Our target was a DUF1735 domain-containing protein from Flavobacteriaceae, represented by this sequence: MKKLLAFVLIGILFASCSSDDANEVDCSLFDPVFPELYIRLVDDTGANLIENGTVNPENITVEGNFESPGFWYIPPNEFANPDADIRKYDHTLSLSIPNESNFEYTIHLNSTTTIVLNVEAKFVELPCGVSYFVPTKLTYNNQNIISENAATDEFIFLAEIEL

We started from an 81-residue minibinder: SYRERILRQADRVYDENVRGNPDPALIDEFLRDNPGLRDDLRARIERKIDAGDPEVYANLYYDVFRFVRRRYRYWLQLKAQ

The predicted pose of the binder on its target:
């Protein structure tokens, strides 16, 4: 029953991992959740710099001290109500997460403005040969940036960076 | 119908997410290795509709985005083995 195993494993891996009696996993049905890293850029008033046009996401480039750094720009979720929690990802950058416990991103916002982020991540191993690194700490300008999701979702790191 | 409009929007967001991938050759391989991906997405959205989820339309973009990115990252890990 391929579909039954997939739904159980996606949503309940914590519950399965909390016992010594893990069920055998059908790897053809395995659909794991992967960690995510989002960056919101704001000014000293809290205004989103992409939303207000100060930063053009088409001009953004990234580098890293690891192979294949990259990002996706997240446009506003026009399908959601303005006060929906999912709108917290509007006008953010979703950074790719390397297989590294420590890594550095250099983000060029334009020709004159660059930010540098240092990320620590913990290694997590799952069934079926899947593993990944979950961001746990982000530093900008020697300041520890606390994820907005720290209390609610350890797998989705959302950092607000004030320029 | 409402169901069909939701599913068409899911298809549109899916196509935009796939098209936005920076490595065309790798995304083509991913789609060949996962020919049922769009059907799986549609089935996932249909289950939300059937469950009476009032936020299915409001969350559509992020649900599709995360579904595609999650499957792609998993496939990359399997490919690396």
């Amino acid at each position: 029953m391929k579909k039954l195993l997939a739904f159980v494993l996606i949503g309940i891996l914590f519950a399965s991992c909390s016992s010594d009696d893990a069920n055998e996993v059908d790897c053809s049905l395995f659909d794991p959740v992967f960690p995510e890293l989002y960056i919101r850029l704001v000014d000293d008033t809290g205004a989103n710099l992409i939303e207000n046009g100060t930063v053009n996401p088409e001009n953004i480039t990234v580098e890293g001290n690891f192979e294949s750094p990259g990002f996706w720009y997240i446009p506003p979720n026009e399908f959601a109500n303005p006060d929906a929690d999912i709108r917290k990802y509007d006008h953010t950058l979703s950074l790719s997460i390397p297989n590294e416990s420590n890594f550095e991103y250099t983000i060029h916002l334009n020709s004159t403005t660059t930010i540098v982020l240092n990320v620590e991540a913990k290694f997590v191993e799952l069934p079926c040969g899947v593993s990944y690194f979950v961001p746990t700490k982000l530093t900008y300008n020697n300041q520890n940036i606390i994820s907005e999701n720290a209390a609610t979702d350890e797998f989705i790191f959302l950092a607000e960076i004030e320029l | 119908s409402y169901r069909e409009r939701i599913l068409r929007q899911a298809d549109r967001v899916y196509d935009e997410n796939v098209r936005g991938n920076p490595d065309p050759a790798l995304i083509d391989e991913f789609l060949r290795d996962n020919p049922g991906l769009r059907d799986d997405l549609r089935a996932r959205i249909e289950r939300k509709i059937d469950a009476g989820d009032p936020e299915v339309y409001a969350n559509l973009y992020y649900d599709v985005f995360r579904f595609v990115r999650r499957r792609y990252r998993y496939w990359l890990q399997l490919k690396a083995q």

The binder laid its fourth helix across a site built largely of strands and loops. At one end were the target's F79, I86 and Y89, in the middle its W72 and I74, and at the other end its F34, V130 and acidic D31. Every structure here was computed, and every effect on binding was judged from those models rather than measured.

We began with Y57G, which removed a helix 4 tyrosine that rested on the target's F79. The predicted affinity about equalled that of the start, which remained our working design. Glycine only grazed the target's N77 and F79, while binder F65 and R70 picked up contacts elsewhere. The ring seemed dispensable.

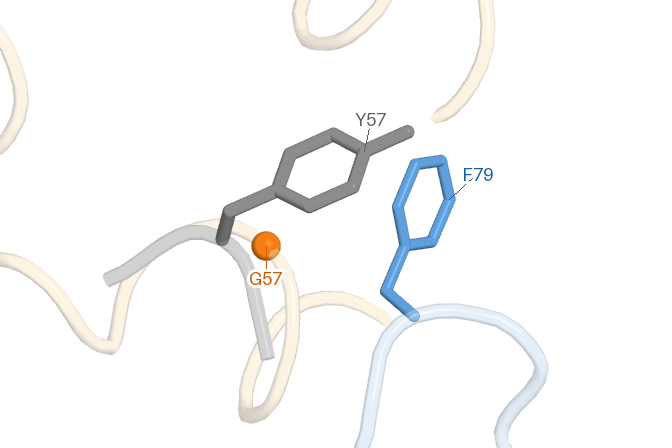
Y57G beside the target's F79, with the old side chain in gray, the new residue in orange and target residues in blue. Only one of the repeated predictions is pictured each time, with dashes for its possible hydrogen bonds; only those that persist from model to model count as bonds in the text.

N17V changed a helix 1 asparagine that had no consistent contact with the target. It was predicted to benefit binding, and we carried it forward. The backbone of V17 now hydrogen-bonded to the target's W72. Valine's side chain cannot form such a bond, so it may have helped by positioning the main chain.

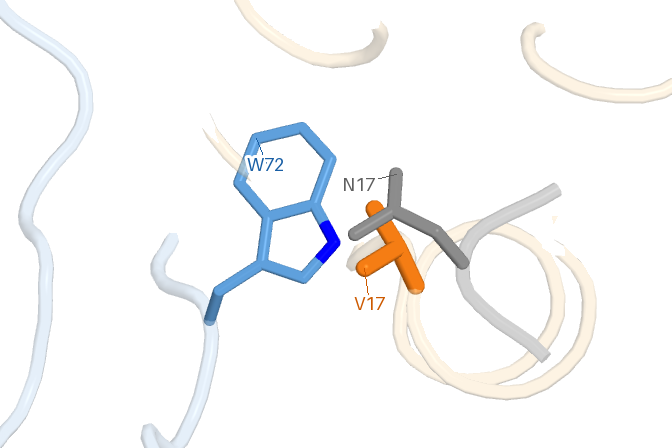
N17V with the target's W72.

Y62E put an acid in place of a helix 4 tyrosine lying against the target's I86 and Y89. Modelled binding went down, and we kept the tyrosine. Glutamate still reached I86 but lost Y89, and its charge was probably a poor match for that hydrophobic patch.

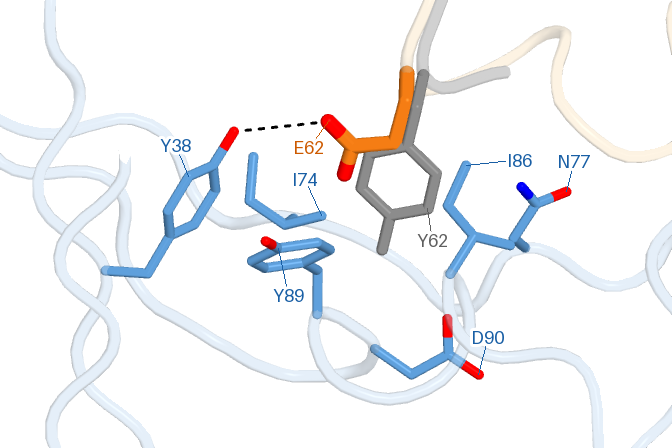
Y62E among the target's Y38, I74, N77, I86, Y89 and D90.

L60G stripped away a helix 4 leucine that also touched the target's F79. Binding was expected to be little different, so the working design stood. Glycine merely brushed the target's N77; binder Y57 lost target F79, while binder Y62 gained target Y38. Again, a contact with F79 appeared to be worth little.

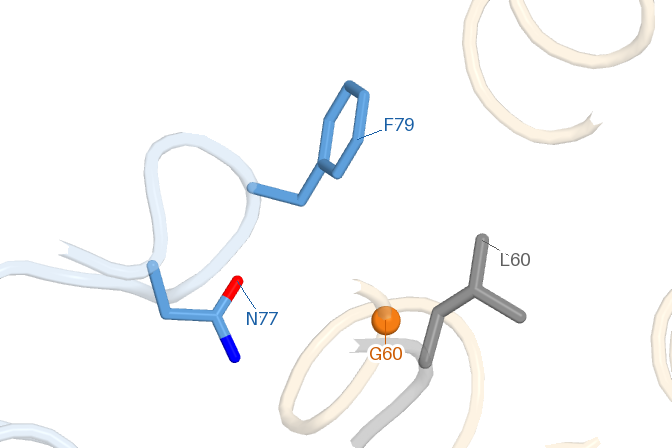
L60G near the target's N77 and F79.

E16K reversed the charge of a helix 1 glutamate that just skimmed the target's P75. With this mutation in the working design, predicted binding weakened, and we set it aside. Lysine found no lasting partner on the target. So faint a lost contact hardly explained the result, though the altered charge may have mattered.

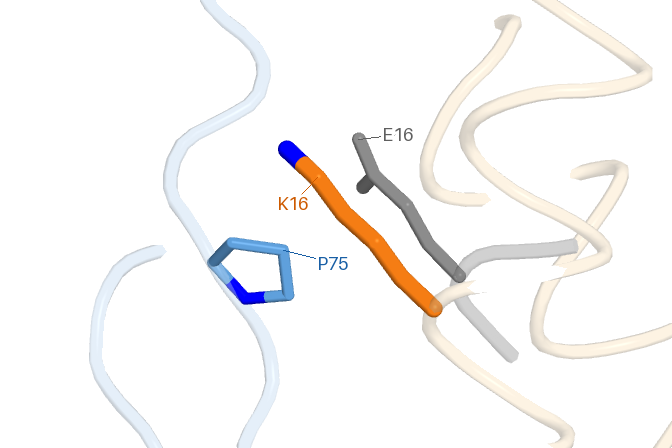
E16K with the target's P75.

N21A shortened an asparagine in the loop after helix 1, where it leaned on the target's W72. This mutant's computed affinity far exceeded that of the working design, and the mutation joined N17V. Alanine still touched W72, and binder Y62 lost its contact with target I86. The contacts did not account for the gain; perhaps a small nonpolar group sat more comfortably against the indole ring than an amide did.

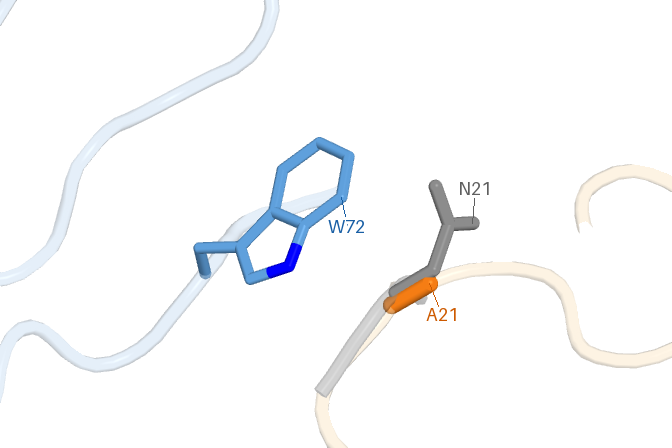
N21A beside the target's W72.

Y74A trimmed a helix 4 tyrosine that spanned the target's F30, P32, F34 and V130. It was predicted to be severely detrimental, and we dropped it. Of those partners, alanine retained only F34. A methyl group presumably could not cover the hydrophobic surface that the ring had buried.

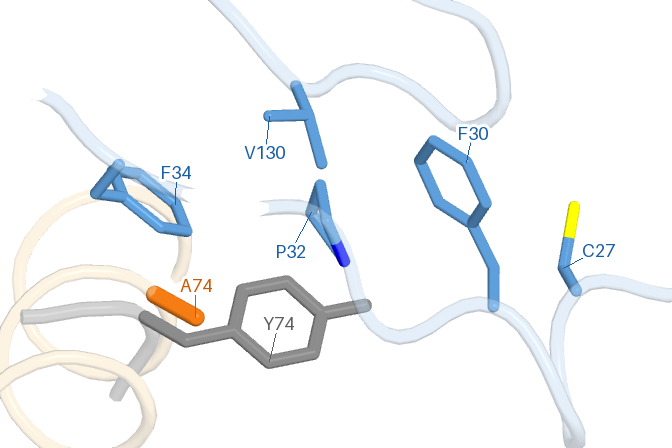
Y74A among the target's C27, F30, P32, F34 and V130.

Back in the binder's loop, P22L replaced a proline nestled against the target's G70, F71 and W72. Modelled binding fell sharply, so proline stayed. Leucine made no stable target contact. Binder Y62 and F65 gained contacts, but V17 lost its hydrogen bond to target W72, Y61 its contact with target F79, and R69 its salt bridge to target E36. Proline's rigid ring may have held the loop in a shape that fitted the target.

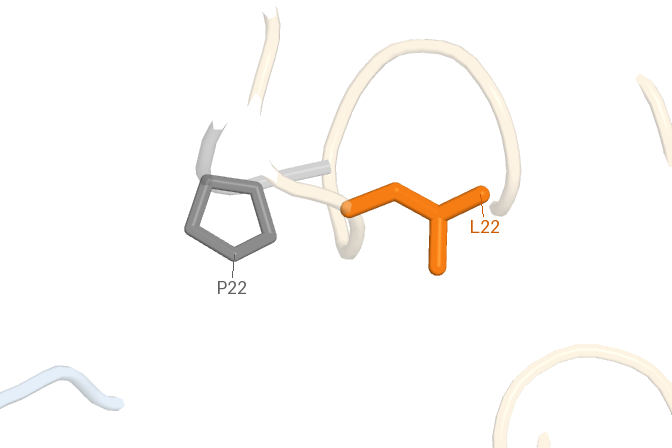
P22L, with the previous binder superimposed on the new pose.

P22F placed an aromatic ring at the same position, where proline met those three target residues. The prediction was for much weaker binding, and we left it out. Phenylalanine reached only the target's W72, although binder Y62 regained target I86. Hydrophobic bulk was apparently no substitute for proline's shape.

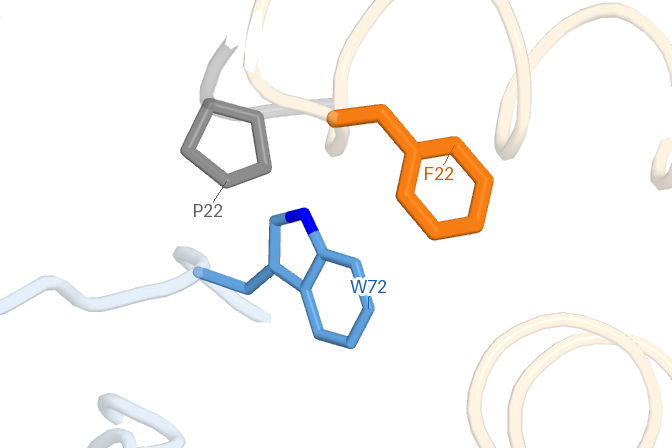
P22F with the target's W72, the previous binder superimposed on the new pose.

R69S cut back a helix 4 arginine that formed a salt bridge with the target's E36, hydrogen-bonded to its Y38 and S94, and lay against its W72. Introducing serine left computed binding essentially unchanged, and we retained arginine. Serine kept only the W72 contact. Binder R66 and R70 also lost contacts, while Y62 and F65 gained some. Those gains may have compensated, or the polar bonds may have barely repaid the cost of displacing water.

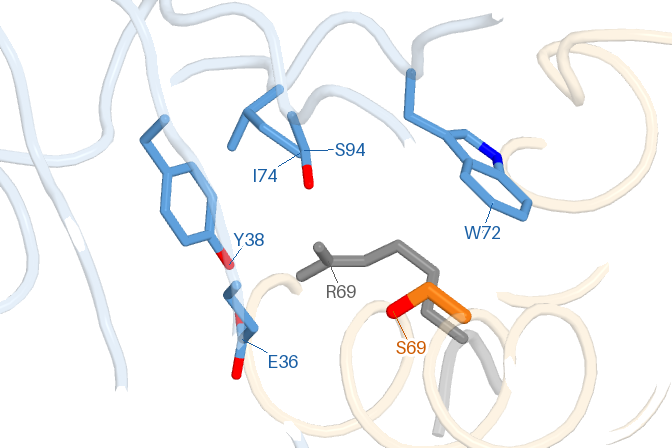
R69S among the target's E36, Y38, W72, I74 and S94.

One helical turn along, R73P replaced an arginine resting on the target's F34. The mutant's predicted affinity trailed far behind that of the working design, and we discarded it. Proline still touched F34, but binder R69 and R70 lost their salt bridges to target E36 and D31, respectively. Proline lacks the backbone hydrogen that a helix needs, so it probably distorted the main binding helix.

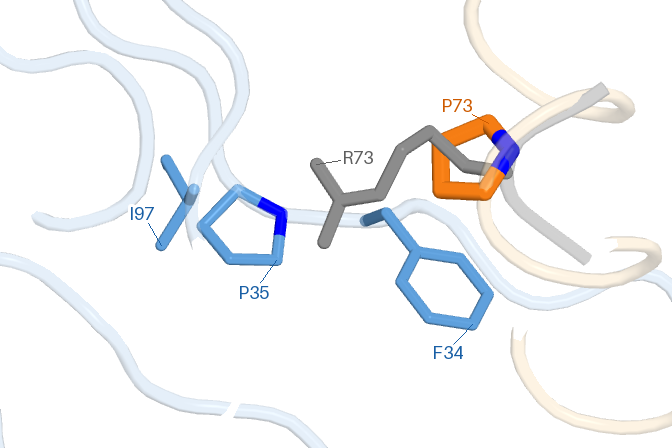
R73P near the target's F34, P35 and I97.

P22D put a short, charged side chain where the loop proline touched the target's G70, F71 and W72. It was predicted to harm binding badly, and we did not keep it. Aspartate held on to G70 and hydrogen-bonded to the backbone of F71, but lost W72. With aliphatic, aromatic and acidic replacements all faring poorly, proline's particular geometry was the likeliest explanation.

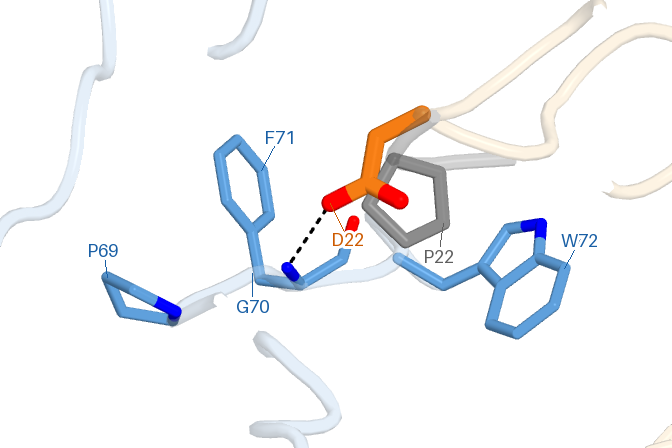
P22D with the target's P69, G70, F71 and W72.

Y57W enlarged the helix 4 ring that lay on the target's F79. Modelled binding stayed about where it was, and the working design did not change. Tryptophan met the same partner, and binder Y62 regained target I86. Since glycine had also made little difference, this position seemed largely indifferent to size.

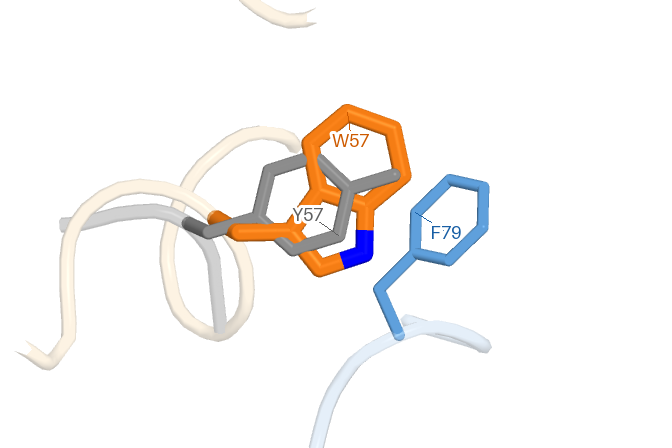
Y57W beside the target's F79.

Next door, A58E changed an alanine that touched the target's A80 and hydrogen-bonded through its backbone to the target's N77. Adding this mutation was expected to make no real difference to binding, and alanine stayed. Glutamate kept the A80 contact without the hydrogen bond. Its charge could plausibly remain in water at this edge of the site.

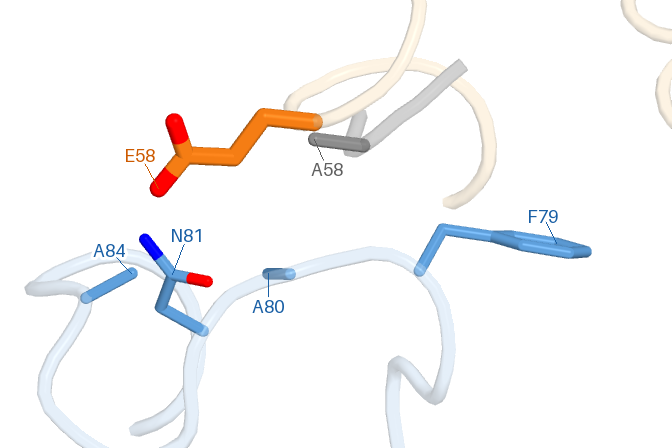
A58E near the target's F79, A80, N81 and A84.

Y62M exchanged a helix 4 tyrosine, which in the working design touched only the target's Y89, for methionine. With it in place, predicted binding improved greatly, and we kept it. Methionine reached the target's Y38, I86 and Y89, and binder F65 gained target Y38 and S94. Binder Y61 lost target F79, while R69 traded its bonds to target E36 and Y38 for one to the backbone of target P35. A flexible nonpolar chain probably fitted this patch better than either a rigid ring or a charged glutamate.

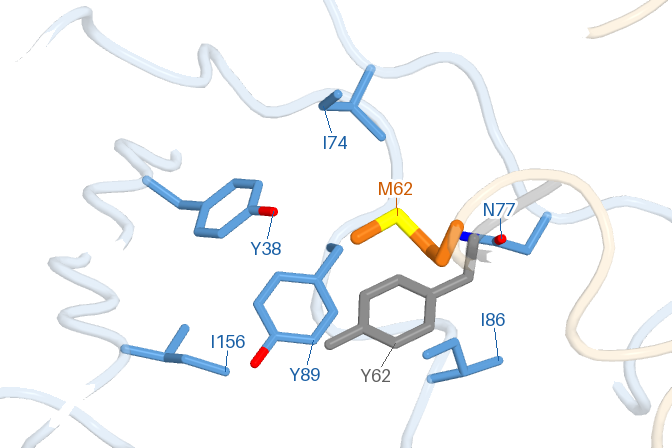
Y62M among the target's Y38, I74, N77, I86, Y89 and I156.

The best design of the series therefore carried N17V, N21A and Y62M, and its predicted binding ranked far above the start's, with a confidently modelled interface. Its sequence was: SYRERILRQADRVYDEVVRGAPDPALIDEFLRDNPGLRDDLRARIERKIDAGDPEVYANLYMDVFRFVRRRYRYWLQLKAQ

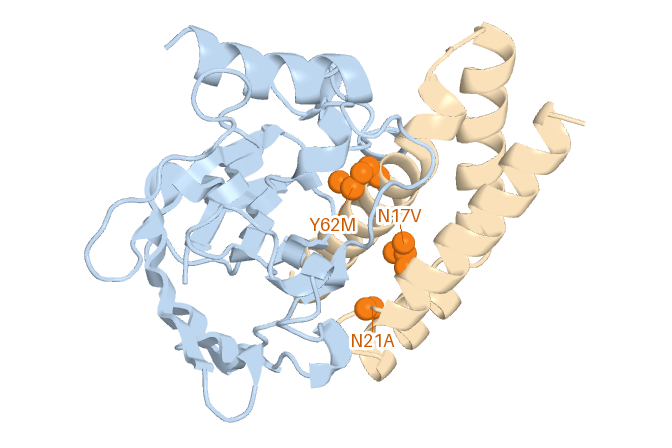
The whole final complex, with the target in pale blue, the binder in pale orange and side chains that differ from the start as orange spheres.

So what did this target want? Along helix 4, the predictions favored a flexible hydrophobic side chain at binder position 62, against the target's Y38, I86 and Y89, and a large ring at 74, against its P32, F34 and V130. Around the target's W72, they favored valine at binder position 17, a small nonpolar alanine at 21 and proline at 22. Binder F65 also lay in the middle of the interface, but was never mutated.

Binder positions 57, 58, 60 and 69 tolerated the substitutions tried, even when hydrogen bonds or a salt bridge disappeared. What the predictions argued against was an acid at 62, lysine at 16 and, most strongly, shrinking Y74, replacing P22, or putting proline into the binding helix at 73.